Substitutions in a nanobody directed at thioredoxin H2-2

The target is thioredoxin H2-2 from flowering plants (Mesangiospermae), possibly one domain of it: MMVINFTASWCGPCRTIEPAIKVLAAKFTDVIFVKIDVDELMSVSEEWKVQTMPTFVLVKKGMEVDKVVGAKKDELQRKIERQRF

The starting binder is a nanobody (VHH): QVQLQESGGGLVQAGGSLRLSCAASGRTSRTIIIGWFRQAPGKEREFVAAIVWRSGDTKYVDSVKGRFTISRDNSKNTVYLEMNSLKPEDTAVYYCGALQPSPSGDSRPLRFRYWGQGTQVTVSS

Predicted complex (target, then binder):
């Protein structure tokens, strides 16, 4: 399972949740955490309509199975626990 | 749309090495991640390695860490998977896939939308 973190260097909430993401990555070693800088995705972000940062997309077997919009660490953990099996 | 083509598979003895290539053509600007996946007979397709298209950041499944290296040629739209210390358990068809959003104007889920046709890797003991 993969968790894709859409983030930006200018995003305050993104920086605030980073320590929690590191804890989750250490806890769920079977989950691949990937960070994507939205400034590198200008053309894709516009088409894909990434509106709020951070946004976490949970991908299982090549497909999005869930999403967390905003720096909601408890929601992110719950959804990871549900999907990682 | 993006087209992907794998190459470099073959038969190799345990402990040997292979280098797979994933050539990307077409609209590569929409690609977020290129991933290598593998599928052994009777099993589900499983994740092996990924590279973030723009940043070059890499990720691996635990079973291949230290043995496999994913990379991208900056001058070409080609992603490589260098496979060292190969084991019989690595035998599979290897696919590269591109993670892209749905077509424009669509809010549908993110997915690995484009796939190559696969290249066979066989590791004999």
């Amino acid at each position: 399972m993969m968790v894709i973190n859409f983030t930006a260097s200018w995003c305050g909430p993104c920086r605030t949740i980073e320590p929690a993401i590191k804890v989750l990555a250490a806890k769920f070693t079977d989950v691949i955490f990937v960070k994507i800088d939205v400034d590198e995705l200008m053309s894709v972000s516009e088409e894909w309509k990434v509106q709020t940062m951070p946004t976490f997309v949970l991908v299982k077997k090549g497909m999005e199975v869930d999403k967390v919009v905003g720096a909601k660490k408890d929601e992110l953990q719950r959804k990871i626990e549900r999907q990682r099996f | 749309q993006v087209q992907l083509q794998e190459s470099g598979g073959g038969l190799v003895q345990a402990g040997g090495s292979l280098r797979l290539s994933c050539a990307a053509s077409g609209r590569t600007s929409r690609t977020i991640i290129i991933g290598w996946f593998r599928q052994a007979p009777g099993k589900e397709r499983e994740f092996v390695a990924a590279i973030v298209w723009r940043s070059g950041d890499t990720k691996y499944v635990d079973s291949v860490k230290g043995r496999f290296t994913i990379s991208r040629d900056n001058s070409k739209n080609t992603v490589y998977l260098e496979m060292n210390s190969l084991k019989p358990e690595d035998t599979a068809v290897y696919y590269c896939g591109a993670l892209q959003p749905s077509p424009s104007g669509d809010s549908r889920p993110l997915r690995f939308r484009y796939w190559g046709q696969g290249t066979q890797v066989t590791v004999s003991s």

The site spans hydrophobic strand residues of the target, including Ile4, Phe6, Ile36 and Val57, bordered by a helix carrying Glu40 and Leu41, a loop carrying Glu47 and Trp48, and the segment from Lys61 to Glu64. All three binder CDRs and part of the framework meet this surface. Numbering is sequential along each chain and follows no antibody scheme. The structures are modelled, and every effect on binding is a prediction drawn from them rather than a measurement. Each design is compared with the parent sequence, the best one found up to that point.

1. Once I33W+R54N+P101I is introduced, the binder is predicted to bind far more loosely. In the parent, Ile33 rests on target Ile4, Pro101 lies against target Trp48, and Arg54 hydrogen-bonds to the backbone of target Glu40. The variant cannot be placed reliably, so its contacts cannot show which substitution is responsible.

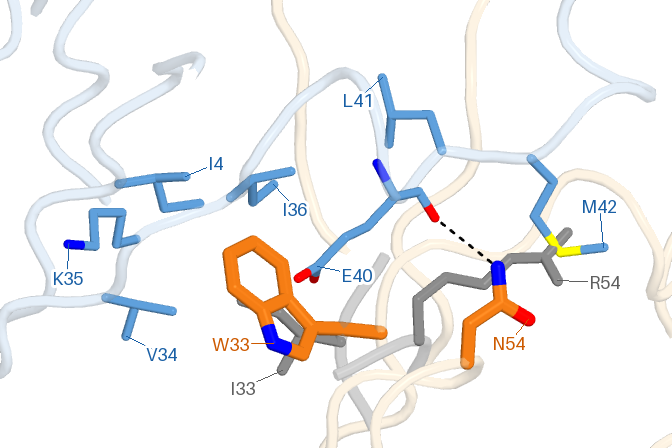
I33W+R54N near target Ile4, Ile36 and Glu40, with old side chains in gray, new ones in orange and target residues in blue. Each close-up shows one of several predicted models, with close polar atoms joined by dashes; the text follows the consensus of the predictions, so the two can differ.

2. It would seem that I32Y+L110Y+R111E leaves predicted affinity lower. Binder Tyr32 additionally reaches target Phe6, and Glu111 bonds to the backbone of target Glu64. However, Tyr110 loses the leucine's contact with target Trp48 and its backbone-to-backbone hydrogen bond with Glu64. Binder Val52, Pro101 and Pro109 also lose packing, and these losses may outweigh the gains.

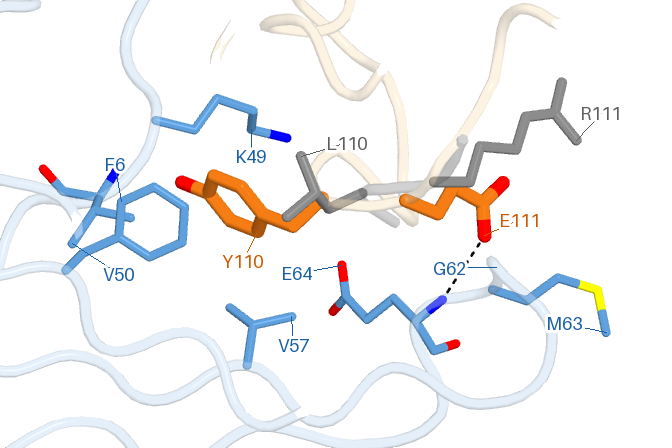
L110Y+R111E beside target Phe6, Val57, Met63 and Glu64.

3. The change is I32V+R54K+R111Y, and the modelled hold on the target is looser. Binder Val32 still meets target Ile36 and Leu41, and Tyr111 still meets target Met63. Binder Lys54 stays against target Glu40 without the backbone hydrogen bond, a small difference that does not establish the cause.

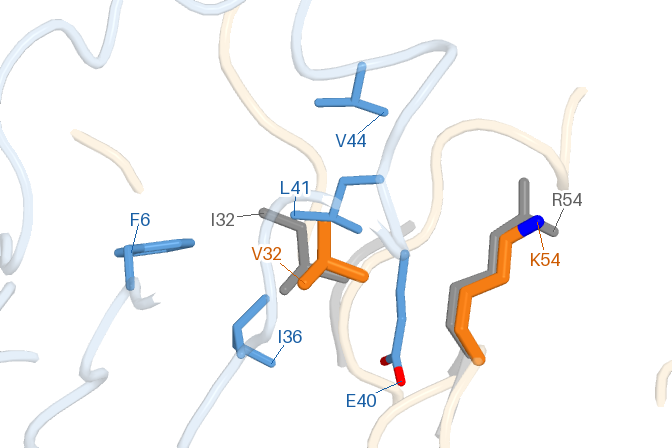
I32V+R54K with target Ile36, Glu40 and Leu41.

4. With A50H+G105Y+L110V in place, the binder is expected to bind far more loosely. Binder Ala50 and Gly105 have little or no contact in the parent, whereas Leu110 nestles among target Phe6, Trp48 and Val57. A shorter valine may underfill that patch, or the new rings may crowd the interface, but no dependable pose emerges to tell these apart.

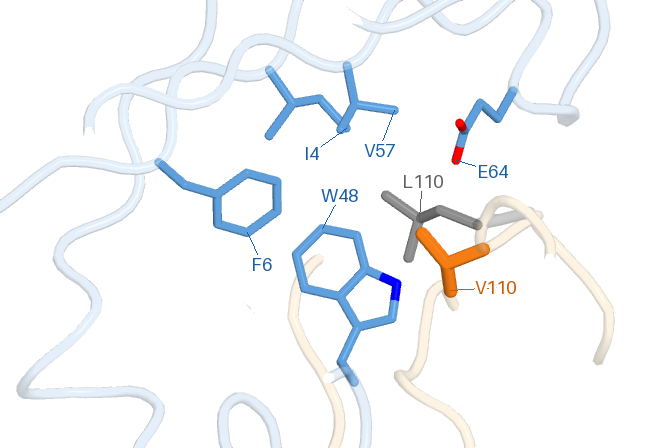
L110V laid onto the parent's pose, with target Phe6, Trp48, Val57 and Glu64.

5. R111G appears to leave predicted affinity higher. The arginine's packing against target Met63 dwindles to a light touch, while binder Arg30 gains packing against target Glu47. Glycine may let its neighbours, Leu110 and Phe112, form their backbone hydrogen bonds to the target with less strain. This design becomes the parent sequence.

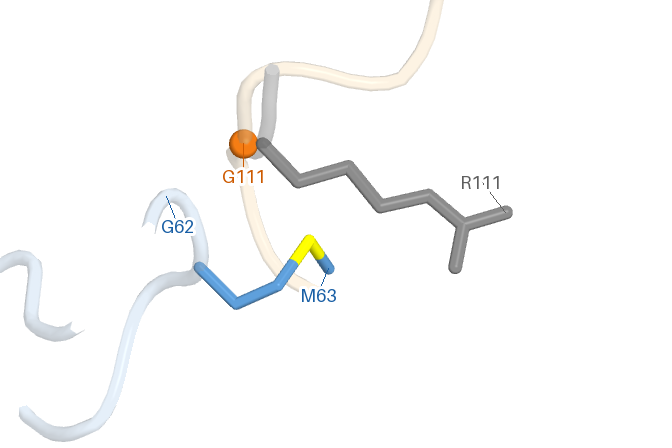
R111G beside target Gly62 and Met63.

6. The substitution is G111K, and the computed hold is looser. Lysine restores contact with target Met63, but binder Arg30 and Ile32 lose packing against target Glu47 and Leu41, respectively. A long side chain here apparently costs more than it contributes.

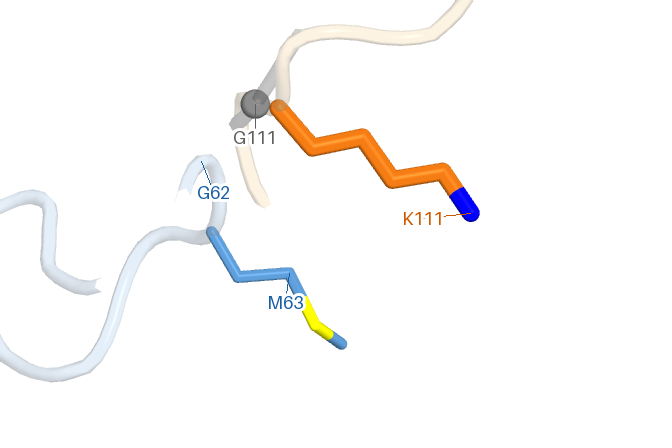
G111K beside target Gly62 and Met63.

7. Once P101M+P109Y+L110D is made, predicted binding is far looser. The pose shifts, with binder Met101 meeting target Val44 and Trp48, and Tyr109 reaching target Phe6, Trp48 and Gln51. Binder Asp110 loses the leucine's packing against target Phe6 and Val57 and its hydrogen bonds to Glu64. A carboxylate probably suits this hydrophobic patch poorly, although its effect is not isolated.

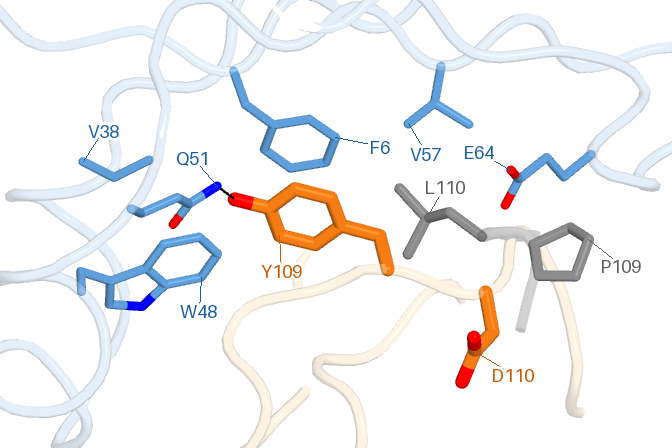
P109Y+L110D, with the old binder laid onto the new pose, near target Phe6, Trp48, Gln51 and Glu64.

8. It would seem that L99I leaves modelled affinity lower. Leucine sits against target Ile4, which isoleucine only grazes, and binder Arg30 loses its packing against target Glu47. Since both isomers are hydrophobic, branching nearer the backbone is the likely drawback.

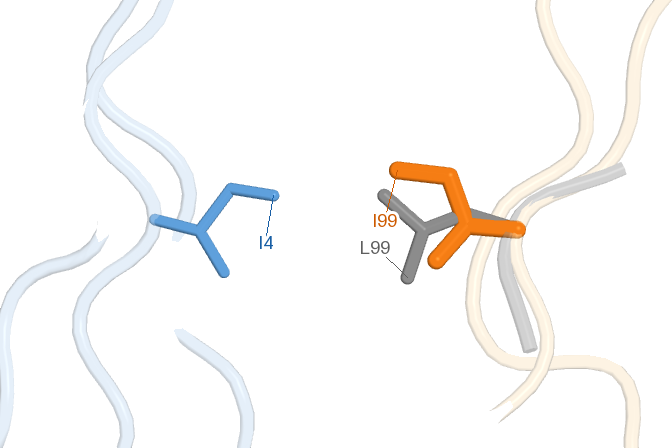
L99I next to target Ile4.

9. The change is R54V, and the predicted hold is neither clearly tighter nor looser. Valine lies against target Glu40 as arginine does, suggesting that positive charge is dispensable here. The parent sequence keeps Arg54.

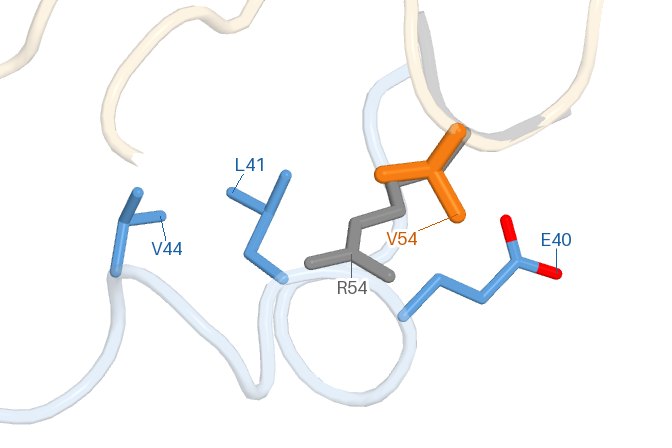
R54V with target Glu40, Leu41 and Val44.

10. With T31S+R54S+L110A introduced, the binder is computed to bind more loosely. Binder position 31 makes no lasting contact either way, and Ser54 gains a hydrogen bond to target Glu40. Binder Ala110 gives up packing against target Phe6 and Val57 and the bonds to Glu64, making it the likeliest cause.

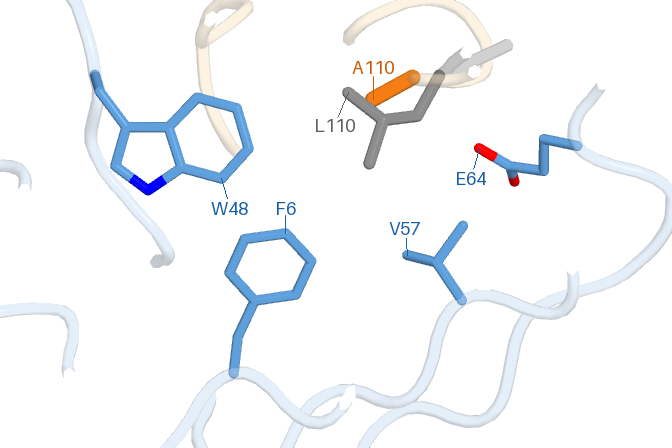
L110A facing target Phe6, Trp48, Val57 and Glu64.

11. I33L+P109F+G111R appears to leave expected affinity lower. Binder Leu33 withdraws from target Ile4 and Ile36, Phe109 only brushes the target Glu64 on which proline rested, and Arg111 adds no firm contact. Binder Ile32 also loses target Leu41. Undoing the glycine of design 5 plausibly contributes.

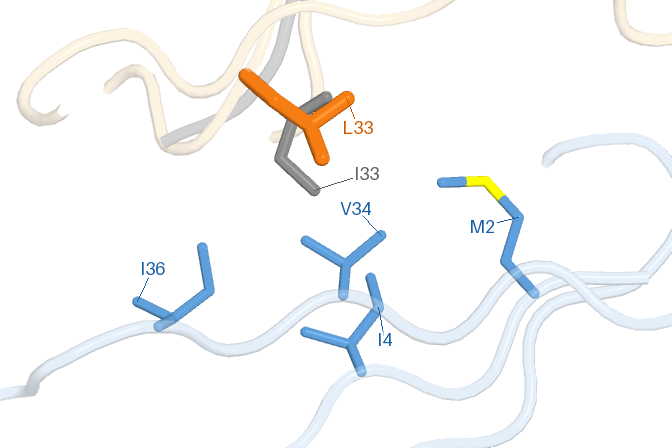
I33L among target Met2, Ile4, Val34 and Ile36.

12. The substitution is I33L alone, and the modelled hold is about the same. Leucine trades target Ile4 and Ile36 for Val34, an apparently even hydrophobic exchange. This points toward the other substitutions in design 11 as the source of its loss. The parent sequence is unchanged.

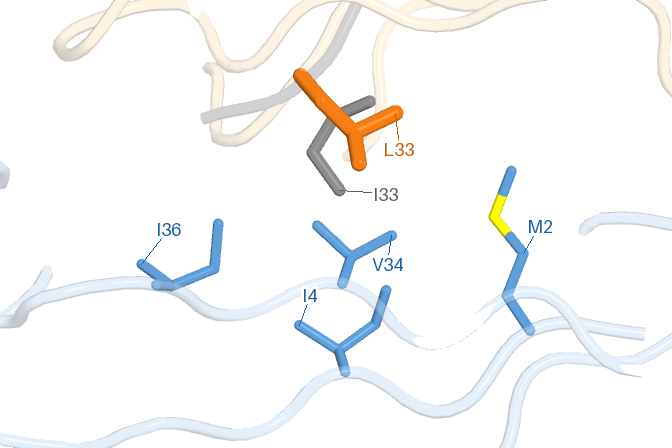
I33L with target Met2, Ile4, Val34 and Ile36.

13. Once S29R is made, the binder is predicted to bind much as before. Serine and arginine both merely skim target Val44, consistent with a peripheral position. The substitution is not retained.

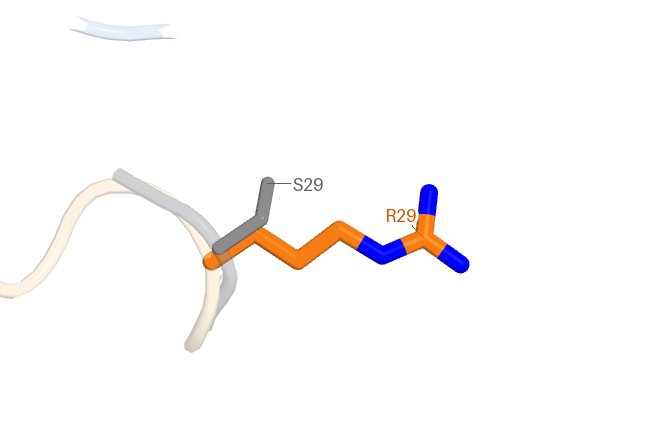
S29R, with no target residue near enough to be drawn.

14. It would seem that I33L+L99M+P103Y leaves predicted affinity higher. Binder Met99 preserves the contact with target Ile4, Leu33 makes only glancing contacts where isoleucine packed, and Tyr103 newly brushes target Glu47, against which binder Arg30 stops packing. These contacts do not explain the gain, and no single substitution can be credited. All three enter the parent sequence.

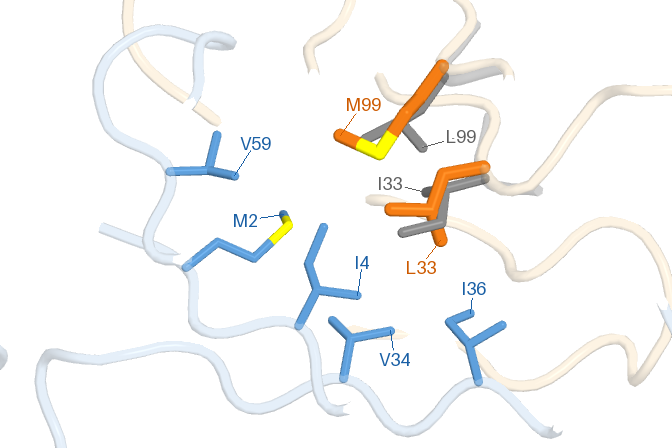
I33L+L99M near target Met2, Ile4, Val34, Ile36 and Val59.

15. The change is P109K, and the computed hold is essentially unaltered. Lysine rests against target Glu64 as proline does, forming no salt bridge despite the opposite charges. The parent sequence keeps Pro109.

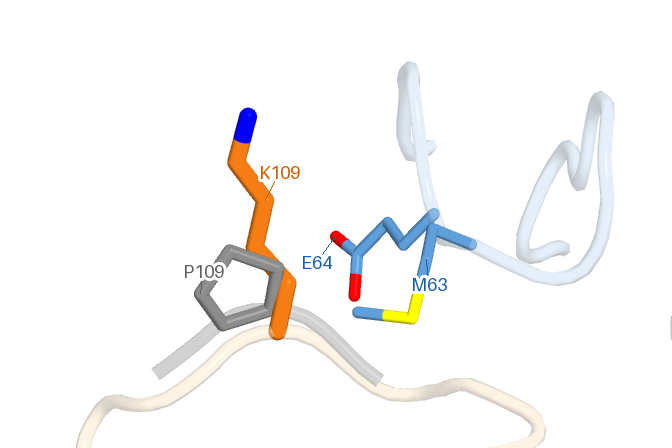
P109K beside target Met63 and Glu64.

16. With I32M+L110R+G111D in place, predicted binding is far looser. In a shifted pose, binder Met32 retains target Leu41 but loses Phe6 and Ile36, while Asp111 lies against target Met63 and Glu64. Binder Arg110 forms a salt bridge with target Glu64 in place of the leucine's hydrophobic packing and backbone bonds. The charge pair apparently cannot offset the combined losses.

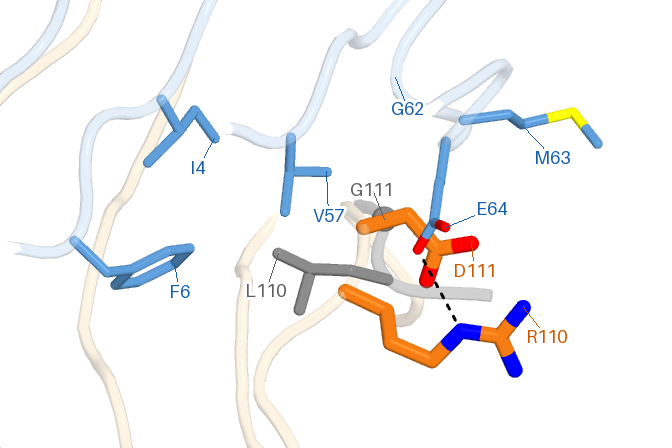
L110R+G111D with target Phe6, Val57, Met63 and Glu64.

The best sequence overall is design 14, which carries I33L+L99M+P103Y+R111G and is predicted to bind more tightly than the start, with moderate confidence in its modelled interface: QVQLQESGGGLVQAGGSLRLSCAASGRTSRTILIGWFRQAPGKEREFVAAIVWRSGDTKYVDSVKGRFTISRDNSKNTVYLEMNSLKPEDTAVYYCGAMQPSYSGDSRPLGFRYWGQGTQVTVSS

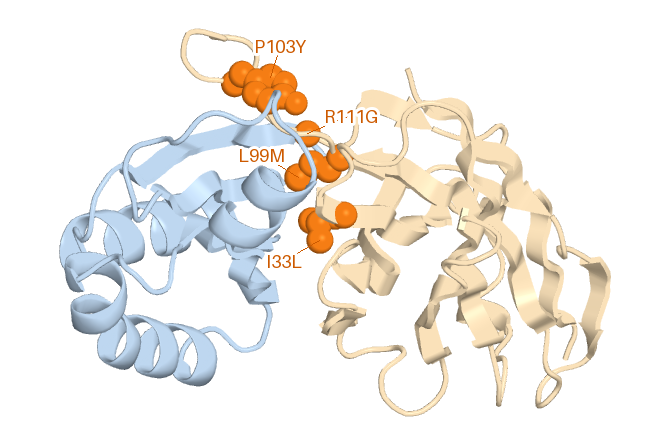
The whole final complex, with the target in pale blue, the binder in pale orange and side chains that differ from the start as orange spheres.

The predictions favor a binder that covers the target's hydrophobic strands and pairs its CDR3 backbone with target Gly62 and Glu64. Binder Leu110 does both, lying on target Phe6 and Val57 while bonding to Glu64, and binder Phe112 bonds to Gly62. Binder Ile32 covers target Phe6, Ile36 and Leu41. Every design replacing binder Leu110 or Ile32 has weaker predicted binding, although always with other substitutions present. Binder Phe47, Val52 and Lys59 add packing, and Glu44 forms a salt bridge with target Lys61, but none is varied.

Elsewhere on the binder, the models prefer glycine at 111 and leucine or methionine at 99 to reach target Ile4. They tolerate arginine at 29, leucine at 33, valine at 54 and lysine at 109. They argue against long basic side chains at 111, isoleucine at 99 and, less directly, small, charged or aromatic replacements for Leu110.